The target is an ABM domain-containing protein.

Target sequence: MSKKVYCIAQFLPKPGQEQALFQVLQALEPNTLREDGCQQYIVTRHIPSPFAEGESFPIVFNEIWRDMASFEAHCQRTEIKSFFERYCLAEDGLAAKWNVCVYSDEPAQYERSPPPGLTLMQ

Starting nanobody, numbered sequentially: QLQLVESGGGLVQAGGSMRLSCAASGTISIDVVGWHRQAPGKQRELVAKIDGDSTYYDDSVKGRFTISRDNTKNTVYLQMNSLKVEDTAVYYCAARYKKVAIFWYWGQGTQVTVSS

Computed backbone of the complex, before any changes:
């Protein structure tokens, strides 16, 4: 049975590059929203609030995918790979750091141990 | 964009040997490389992987297959010895950058057929 996948993709822009990075990330929305299984795909900015004082990356994608397969297919799109190559990996890119996590609204099926931070693969 | 091209597949009799090659193109270093295979009607499965100094082999190929890498040629190899009919599959080269873990680059695959 397919289960929704919630994704939070966080980006730290290089100094002076927040608006440029936001615009490039926002430009990913039209084609991504046309993907099979994309239910939400919107880039947002962190805002201060006295009712939510936690720390966050300045730029965060809020995504909902029909299932893990649709999320994985998204990650394999040429446009997504090209974004990371041009703006994250390249020396003249716009992002200093990024962190991509996925979540489920289902009960845990096993005992949780502390994660080691970003998972490289598996 | 990084491109991967496999070569070396074909027909071989059981007990024989075969060497697959995967040439990588691109301007950014790749840090994780591997071979996967997909037999008819089965899911794609990891066969062997190099991740930095670490090497992984699936239990079904340990002692028979050897993954290696030639950094000067930007090429990955899979040496397959003592081949079995059960090794028949399309073999895919895979690679990714260590800093970006959300996607892999895949080759188009090369058919390996082991006849008895």
């Amino acid at each position: 049975m397919s289960k929704k996948v919630y994704c939070i993709a966080q980006f730290l822009p290089k100094p002076g590059q927040e608006q440029a990075l936001f615009q490039v990330l926002q430009a990913l929305e039209p084609n991504t929203l046309r993907e099979d299984g994309c239910q939400q795909y919107i880039v947002t900015r962190h805002i201060p609030s006295p009712f939510a004082e936690g720390e966050s990356f300045p730029i965060v994608f809020n995504e909902i995918w029909r299932d893990m397969a649709s999320f994985e297919a998204h990650c394999q799109r040429t446009e997504i790979k090209s974004f990371f190559e041009r703006y994250c990996l390249a020396e003249d890119g716009l992002a200093a750091k990024w962190n991509v996590c996925v979540y489920s609204d289902e009960p845990a099926q096993y005992e949780r141990s502390p994660p080691p931070g970003l998972t490289l693969m598996q | 964009q990084l491109q991967l091209v496999e070569s070396g597949g074909g027909l071989v009799q059981a007990g024989g040997s075969m060497r697959l090659s995967c040439a990588a193109s691109g301007t950014i270093s790749i840090d994780v490389v591997g071979w996967h295979r997909q037999a008819p009607g089965k899911q794609r499965e990891l066969v062997a992987k190099i991740d930095g100094d670490s090497t992984y082999y699936d239990d079904s190929v340990k002692g028979r297959f050897t993954i290696s890498r030639d950094n000067t040629k930007n090429t990955v190899y899979l040496q397959m010895n003592s081949l079995k009919v059960e090794d028949t599959a399309v073999y895919y080269c895979a690679a990714r950058y260590k800093k970006v873990a959300i996607f892999w680059y895949w080759g188009q695959g090369t058919q390996v057929t082991v006849s008895s």

All structures and binding changes described here are computational predictions, not experimental observations.

## Round 1: F103L

Against the starting design, F103->L in CDR3 is predicted to make a poorer binder. Leucine keeps the ring's contacts with target K81 and F84 and adds E85, while binder Q1 and K99 gain contacts too. These gains do not explain the loss, and the starting design remains the current lead.

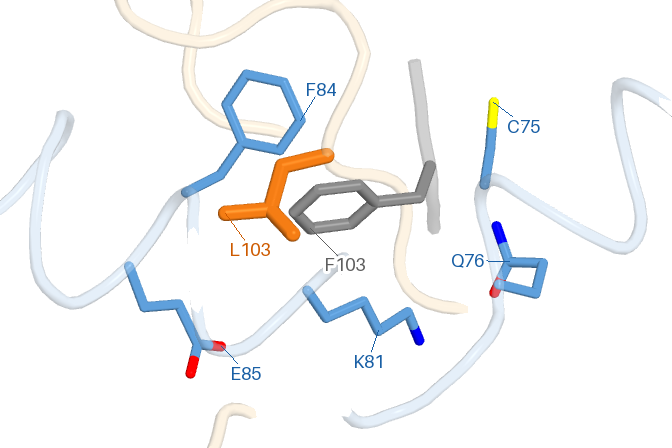
F103->L, with the old side chain gray, the new one orange, and target residues including K81, F84 and E85 blue. These views use one predicted model apiece and draw its polar contacts as dashes; the text counts only contacts that most of the models share.

## Round 2: R96Y and Y105D

If R96->Y with Y105->D is tested, it is expected to fall far behind the current lead. Binder R96 has no stable contact, but Y105 rests against target K81 and hydrogen-bonds to E85. The variant cannot be placed reliably, possibly because aspartate loses that packing and brings a negative charge near E85.

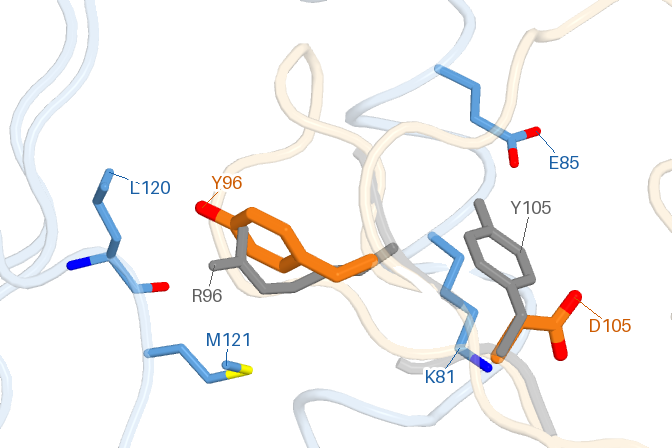
R96->Y and Y105->D, overlaid on the earlier pose, with target K81, E85, L120 and M121.

## Round 3: K99F and A101V

The variant with K99->F and A101->V has far lower predicted affinity than the current lead. Binder K99 touches target L89 and makes a backbone hydrogen bond to W98, while A101 has no lasting partner. No dependable bound structure emerges, so the cause is unclear.

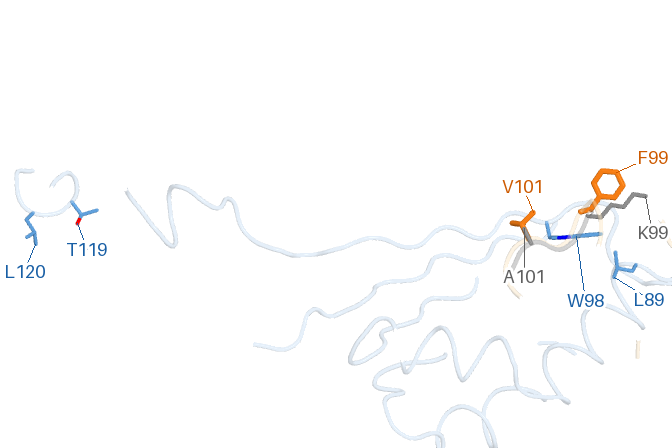
K99->F and A101->V beside target L89, W98, T119 and L120.

## Round 4: I102F and F103L

Against the current lead, I102->F with F103->L is predicted to give a better binder. F102 retains target F84 and V100, while the contact with target C75 passes to L103, which still meets K81 and F84. Binder L2 gains a backbone hydrogen bond to target E85, and binder K99 now lies against target W98.

Since F103->L alone loses ground, I102->F makes the difference in this background, perhaps because a ring fits this hydrophobic patch better from position 102. Both edits carry forward.

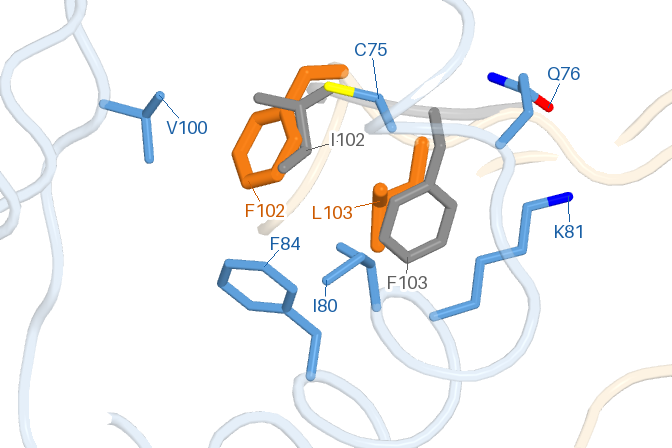
I102->F and F103->L with target C75, K81, F84 and V100.

## Round 5: V100W and F102L

If tested, V100->W with F102->L is expected to trail the current lead by a wide margin. Binder V100 sits against target F84, L89 and W98, and the variant has no convincing placement. Tryptophan may overfill that space, while leucine may cover target F84 and V100 less well.

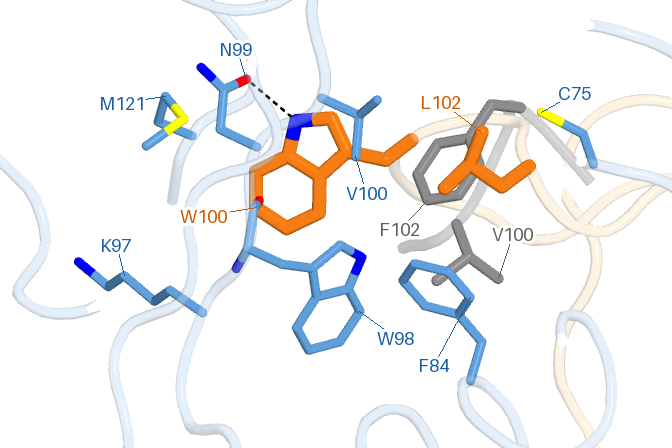
V100->W and F102->L near target C75, F84, W98 and V100.

## Round 6: D53G

Variant D53->G has a predicted affinity similar to the current lead's. Neither residue at this CDR2 position consistently touches the target, which fits the lack of change. The edit is not kept.

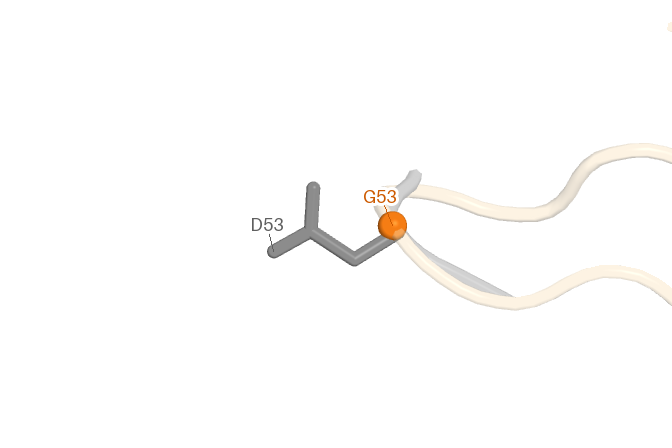
D53->G, with no target residue close enough to draw.

## Round 7: Y97R and L103Y

Against the current lead, Y97->R with L103->Y is predicted to leave a much poorer binder. Its bound position is uncertain. Charged arginine may be a poor substitute for a ring against target L89, and tyrosine may crowd the space leucine occupies among target C75, K81 and F84.

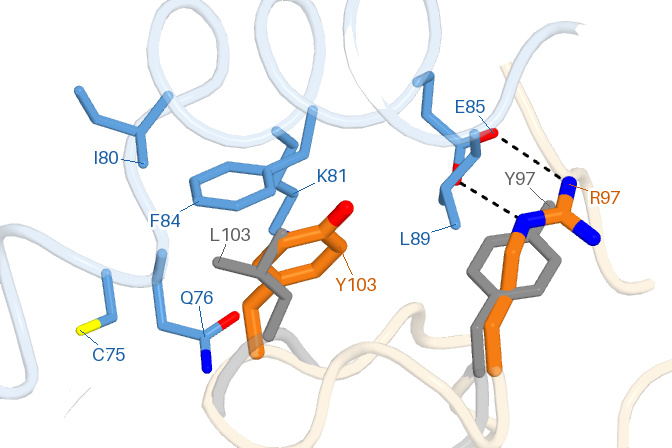
Y97->R and L103->Y with target C75, K81, F84 and L89.

## Round 8: V100W and Y105D

In a test, V100->W with Y105->D is expected to finish far behind the current lead. The pair replaces both the valine against target F84, L89 and W98 and the tyrosine against target K81 and E85, and yields no trustworthy complex. Each edit appears in an earlier losing pair, but neither is tried alone.

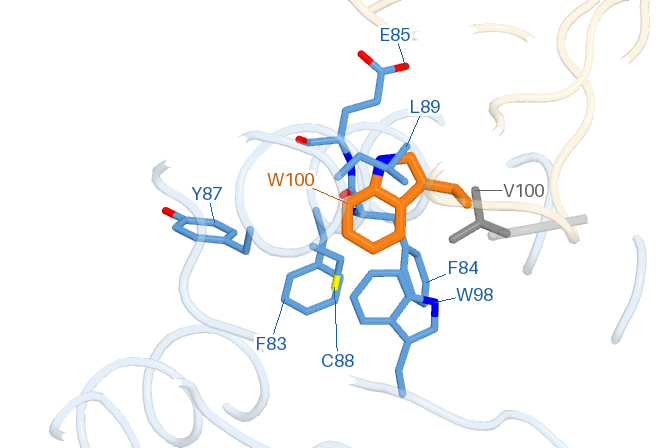
V100->W, overlaid on the earlier pose, among target F84, L89 and W98.

## Round 9: W104N and Y105A

For W104->N with Y105->A, computed affinity is much lower than the current lead's. Binder W104 makes a backbone hydrogen bond to target K81, which asparagine could in principle keep. Alanine, however, cannot reproduce tyrosine's hydrogen bond to target E85. That suggests a cause, although the variant's contacts cannot be read reliably.

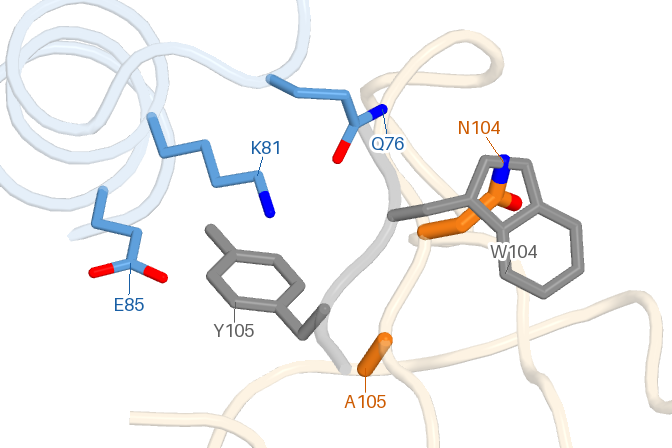
W104->N and Y105->A beside target Q76, K81 and E85.

## Round 10: I28L and D51E

Against the current lead, I28->L with D51->E is predicted to make a far weaker binder. In CDR1, L28 keeps isoleucine's contact with target L89 and adds E85. Position 51 in CDR2 has no stable contact before or after. The contacts do not account for the drop.

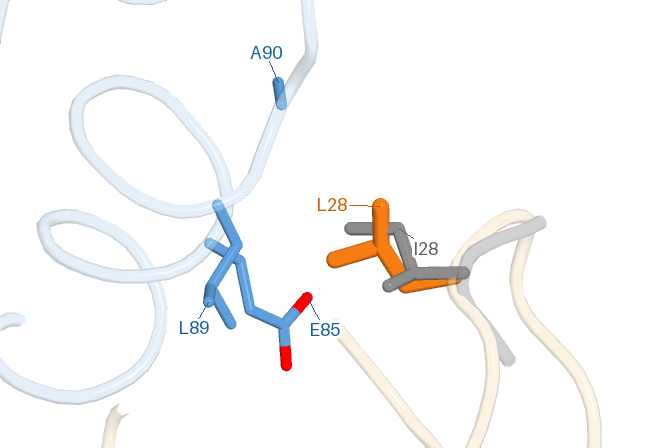
I28->L with target E85, L89 and A90.

## Round 11: Y105H

If Y105->H is tested, it is expected to come out far behind the current lead. This edit alone leaves the nanobody without a well-defined binding position. Histidine is aromatic and can hydrogen-bond, but it is shorter, so tyrosine's reach across target K81 to E85 probably matters.

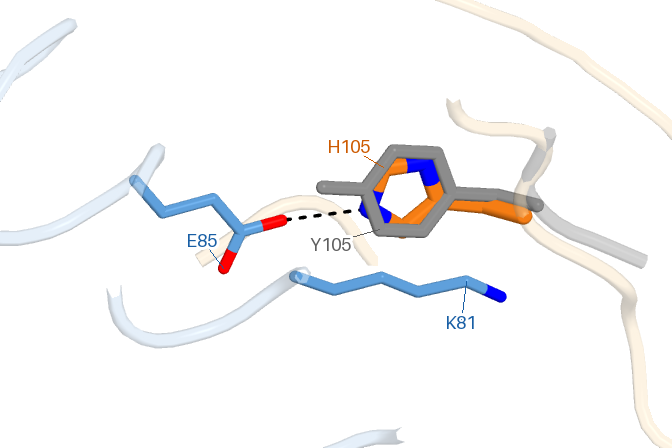
Y105->H beside target K81 and E85.

## Round 12: I28L and Y105S

The variant with I28->L and Y105->S has far lower modelled affinity than the current lead. It has no reliable bound arrangement. Serine keeps a hydroxyl but probably cannot span target K81 and E85, and reshaping the side chain next to target L89 may contribute.

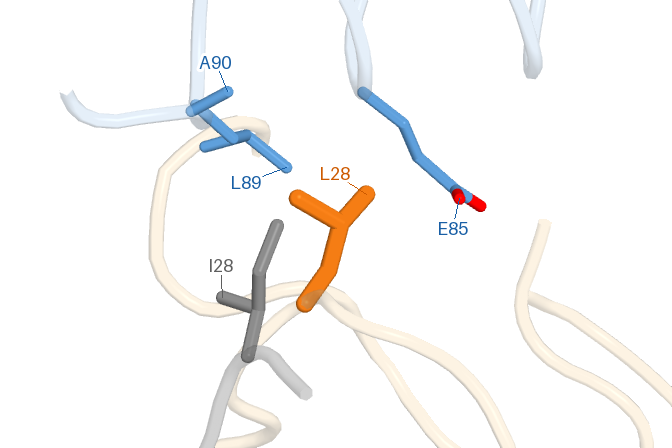
I28->L, overlaid on the earlier pose, near target E85, L89 and A90.

## Round 13: A101P and W104L

Against the current lead, A101->P with W104->L is predicted to produce a better binder. Position 101 still has no regular target contact, and L104 keeps the backbone hydrogen bond to target K81, so the contacts leave the gain unexplained. Proline may stiffen CDR3 in a useful shape, but the two effects cannot be separated. Both edits carry forward.

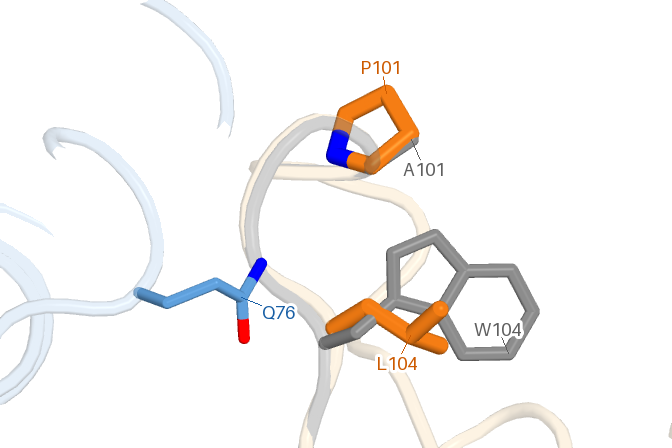
A101->P and W104->L with target Q76.

## Round 14: V100Y and L104Q

If tested, V100->Y with L104->Q is expected to lag far behind the current lead. No credible complex results. Glutamine could still offer its backbone to target K81, so the likelier problem is another large ring against target F84, L89 and W98.

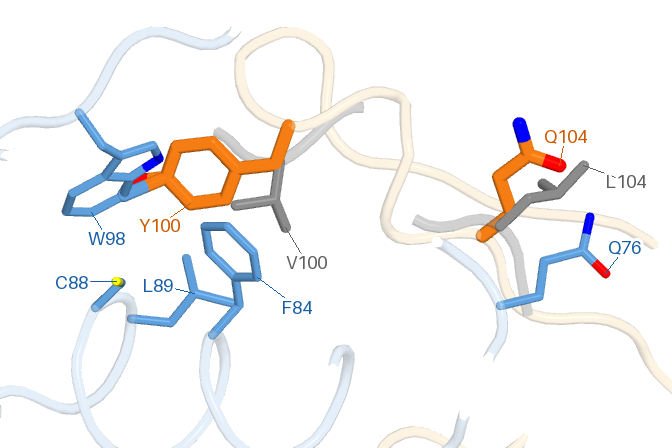
V100->Y and L104->Q with target Q76, F84, L89 and W98.

## Round 15: I30P

Variant I30->P has higher predicted affinity than the current lead. Neither residue at this CDR1 position holds a target contact, so the effect is presumably indirect. Proline may steady the loop that presents binder I28 to target L89. The edit carries forward.

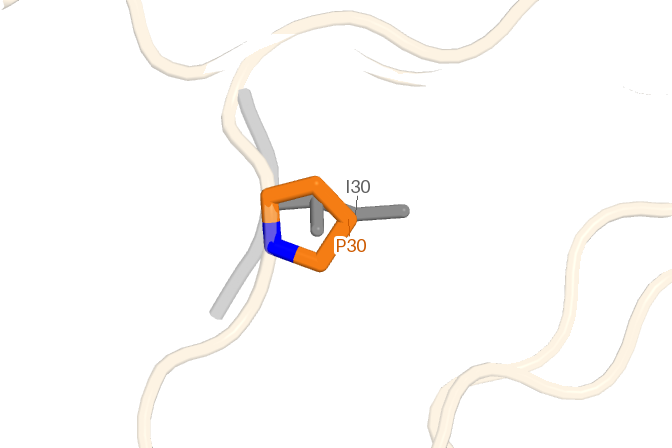
I30->P, with no target residue near enough to show.

## Round 16: F102H and L104I

Against the current lead, F102->H with L104->I is predicted to leave a poorer binder. H102 touches target C75, F84 and V100, as F102 now does, but its polar ring may suit them less. L104 makes backbone hydrogen bonds to target Q76 and K81, whereas I104 keeps only the latter. Either edit could be responsible, and neither is kept.

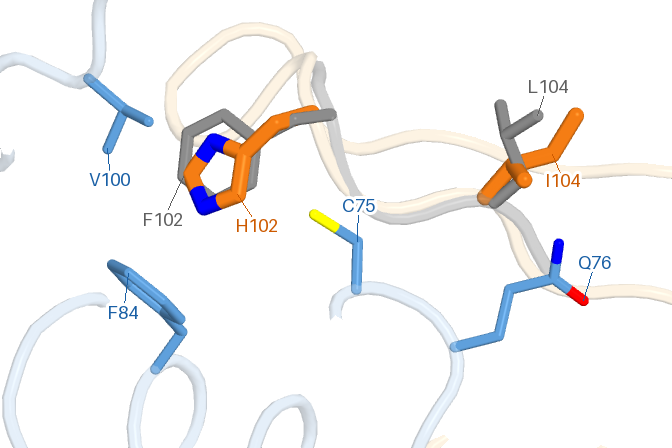
F102->H and L104->I beside target C75, Q76, F84 and V100.

## Final design

The best design carries I30->P, A101->P, I102->F, F103->L and W104->L, and is predicted to bind far better than the start.

Final sequence: QLQLVESGGGLVQAGGSMRLSCAASGTISPDVVGWHRQAPGKQRELVAKIDGDSTYYDDSVKGRFTISRDNTKNTVYLQMNSLKVEDTAVYYCAARYKKVPFLLYWGQGTQVTVSS

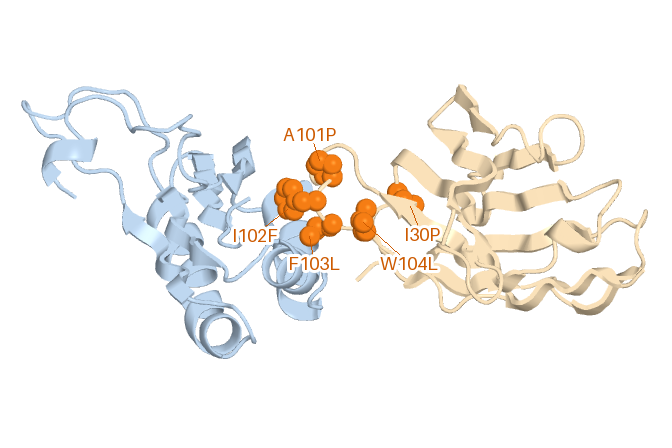
The final complex, with the target pale blue, the binder pale orange and the changed side chains as orange spheres.

## What the target wants

The predictions favor a CDR3 that covers the hydrophobic surface around target F84. That means compact valine at binder position 100 against target L89 and W98, phenylalanine at 102 against target C75 and V100, and leucine at 103 against target C75 and K81. Binder I28, Y97 and K99 surround target L89 and are best retained, with K99 also making a backbone hydrogen bond to target W98.

At the polar edge, they favor tyrosine at 105 to engage target K81 and E85, and every variant replacing it fares far worse. Position 104 bonds through its backbone and accepts leucine. Binder Q1 and L2 add hydrogen bonds to target T78, S82 and E85. Outside the direct contacts, proline is favored at 30, and at 101 alongside L104.

The predictions argue against shortening Y105. On the weaker evidence of paired edits, they also discourage large rings at binder position 100, leucine or histidine at 102, and polar side chains at 103 and 104.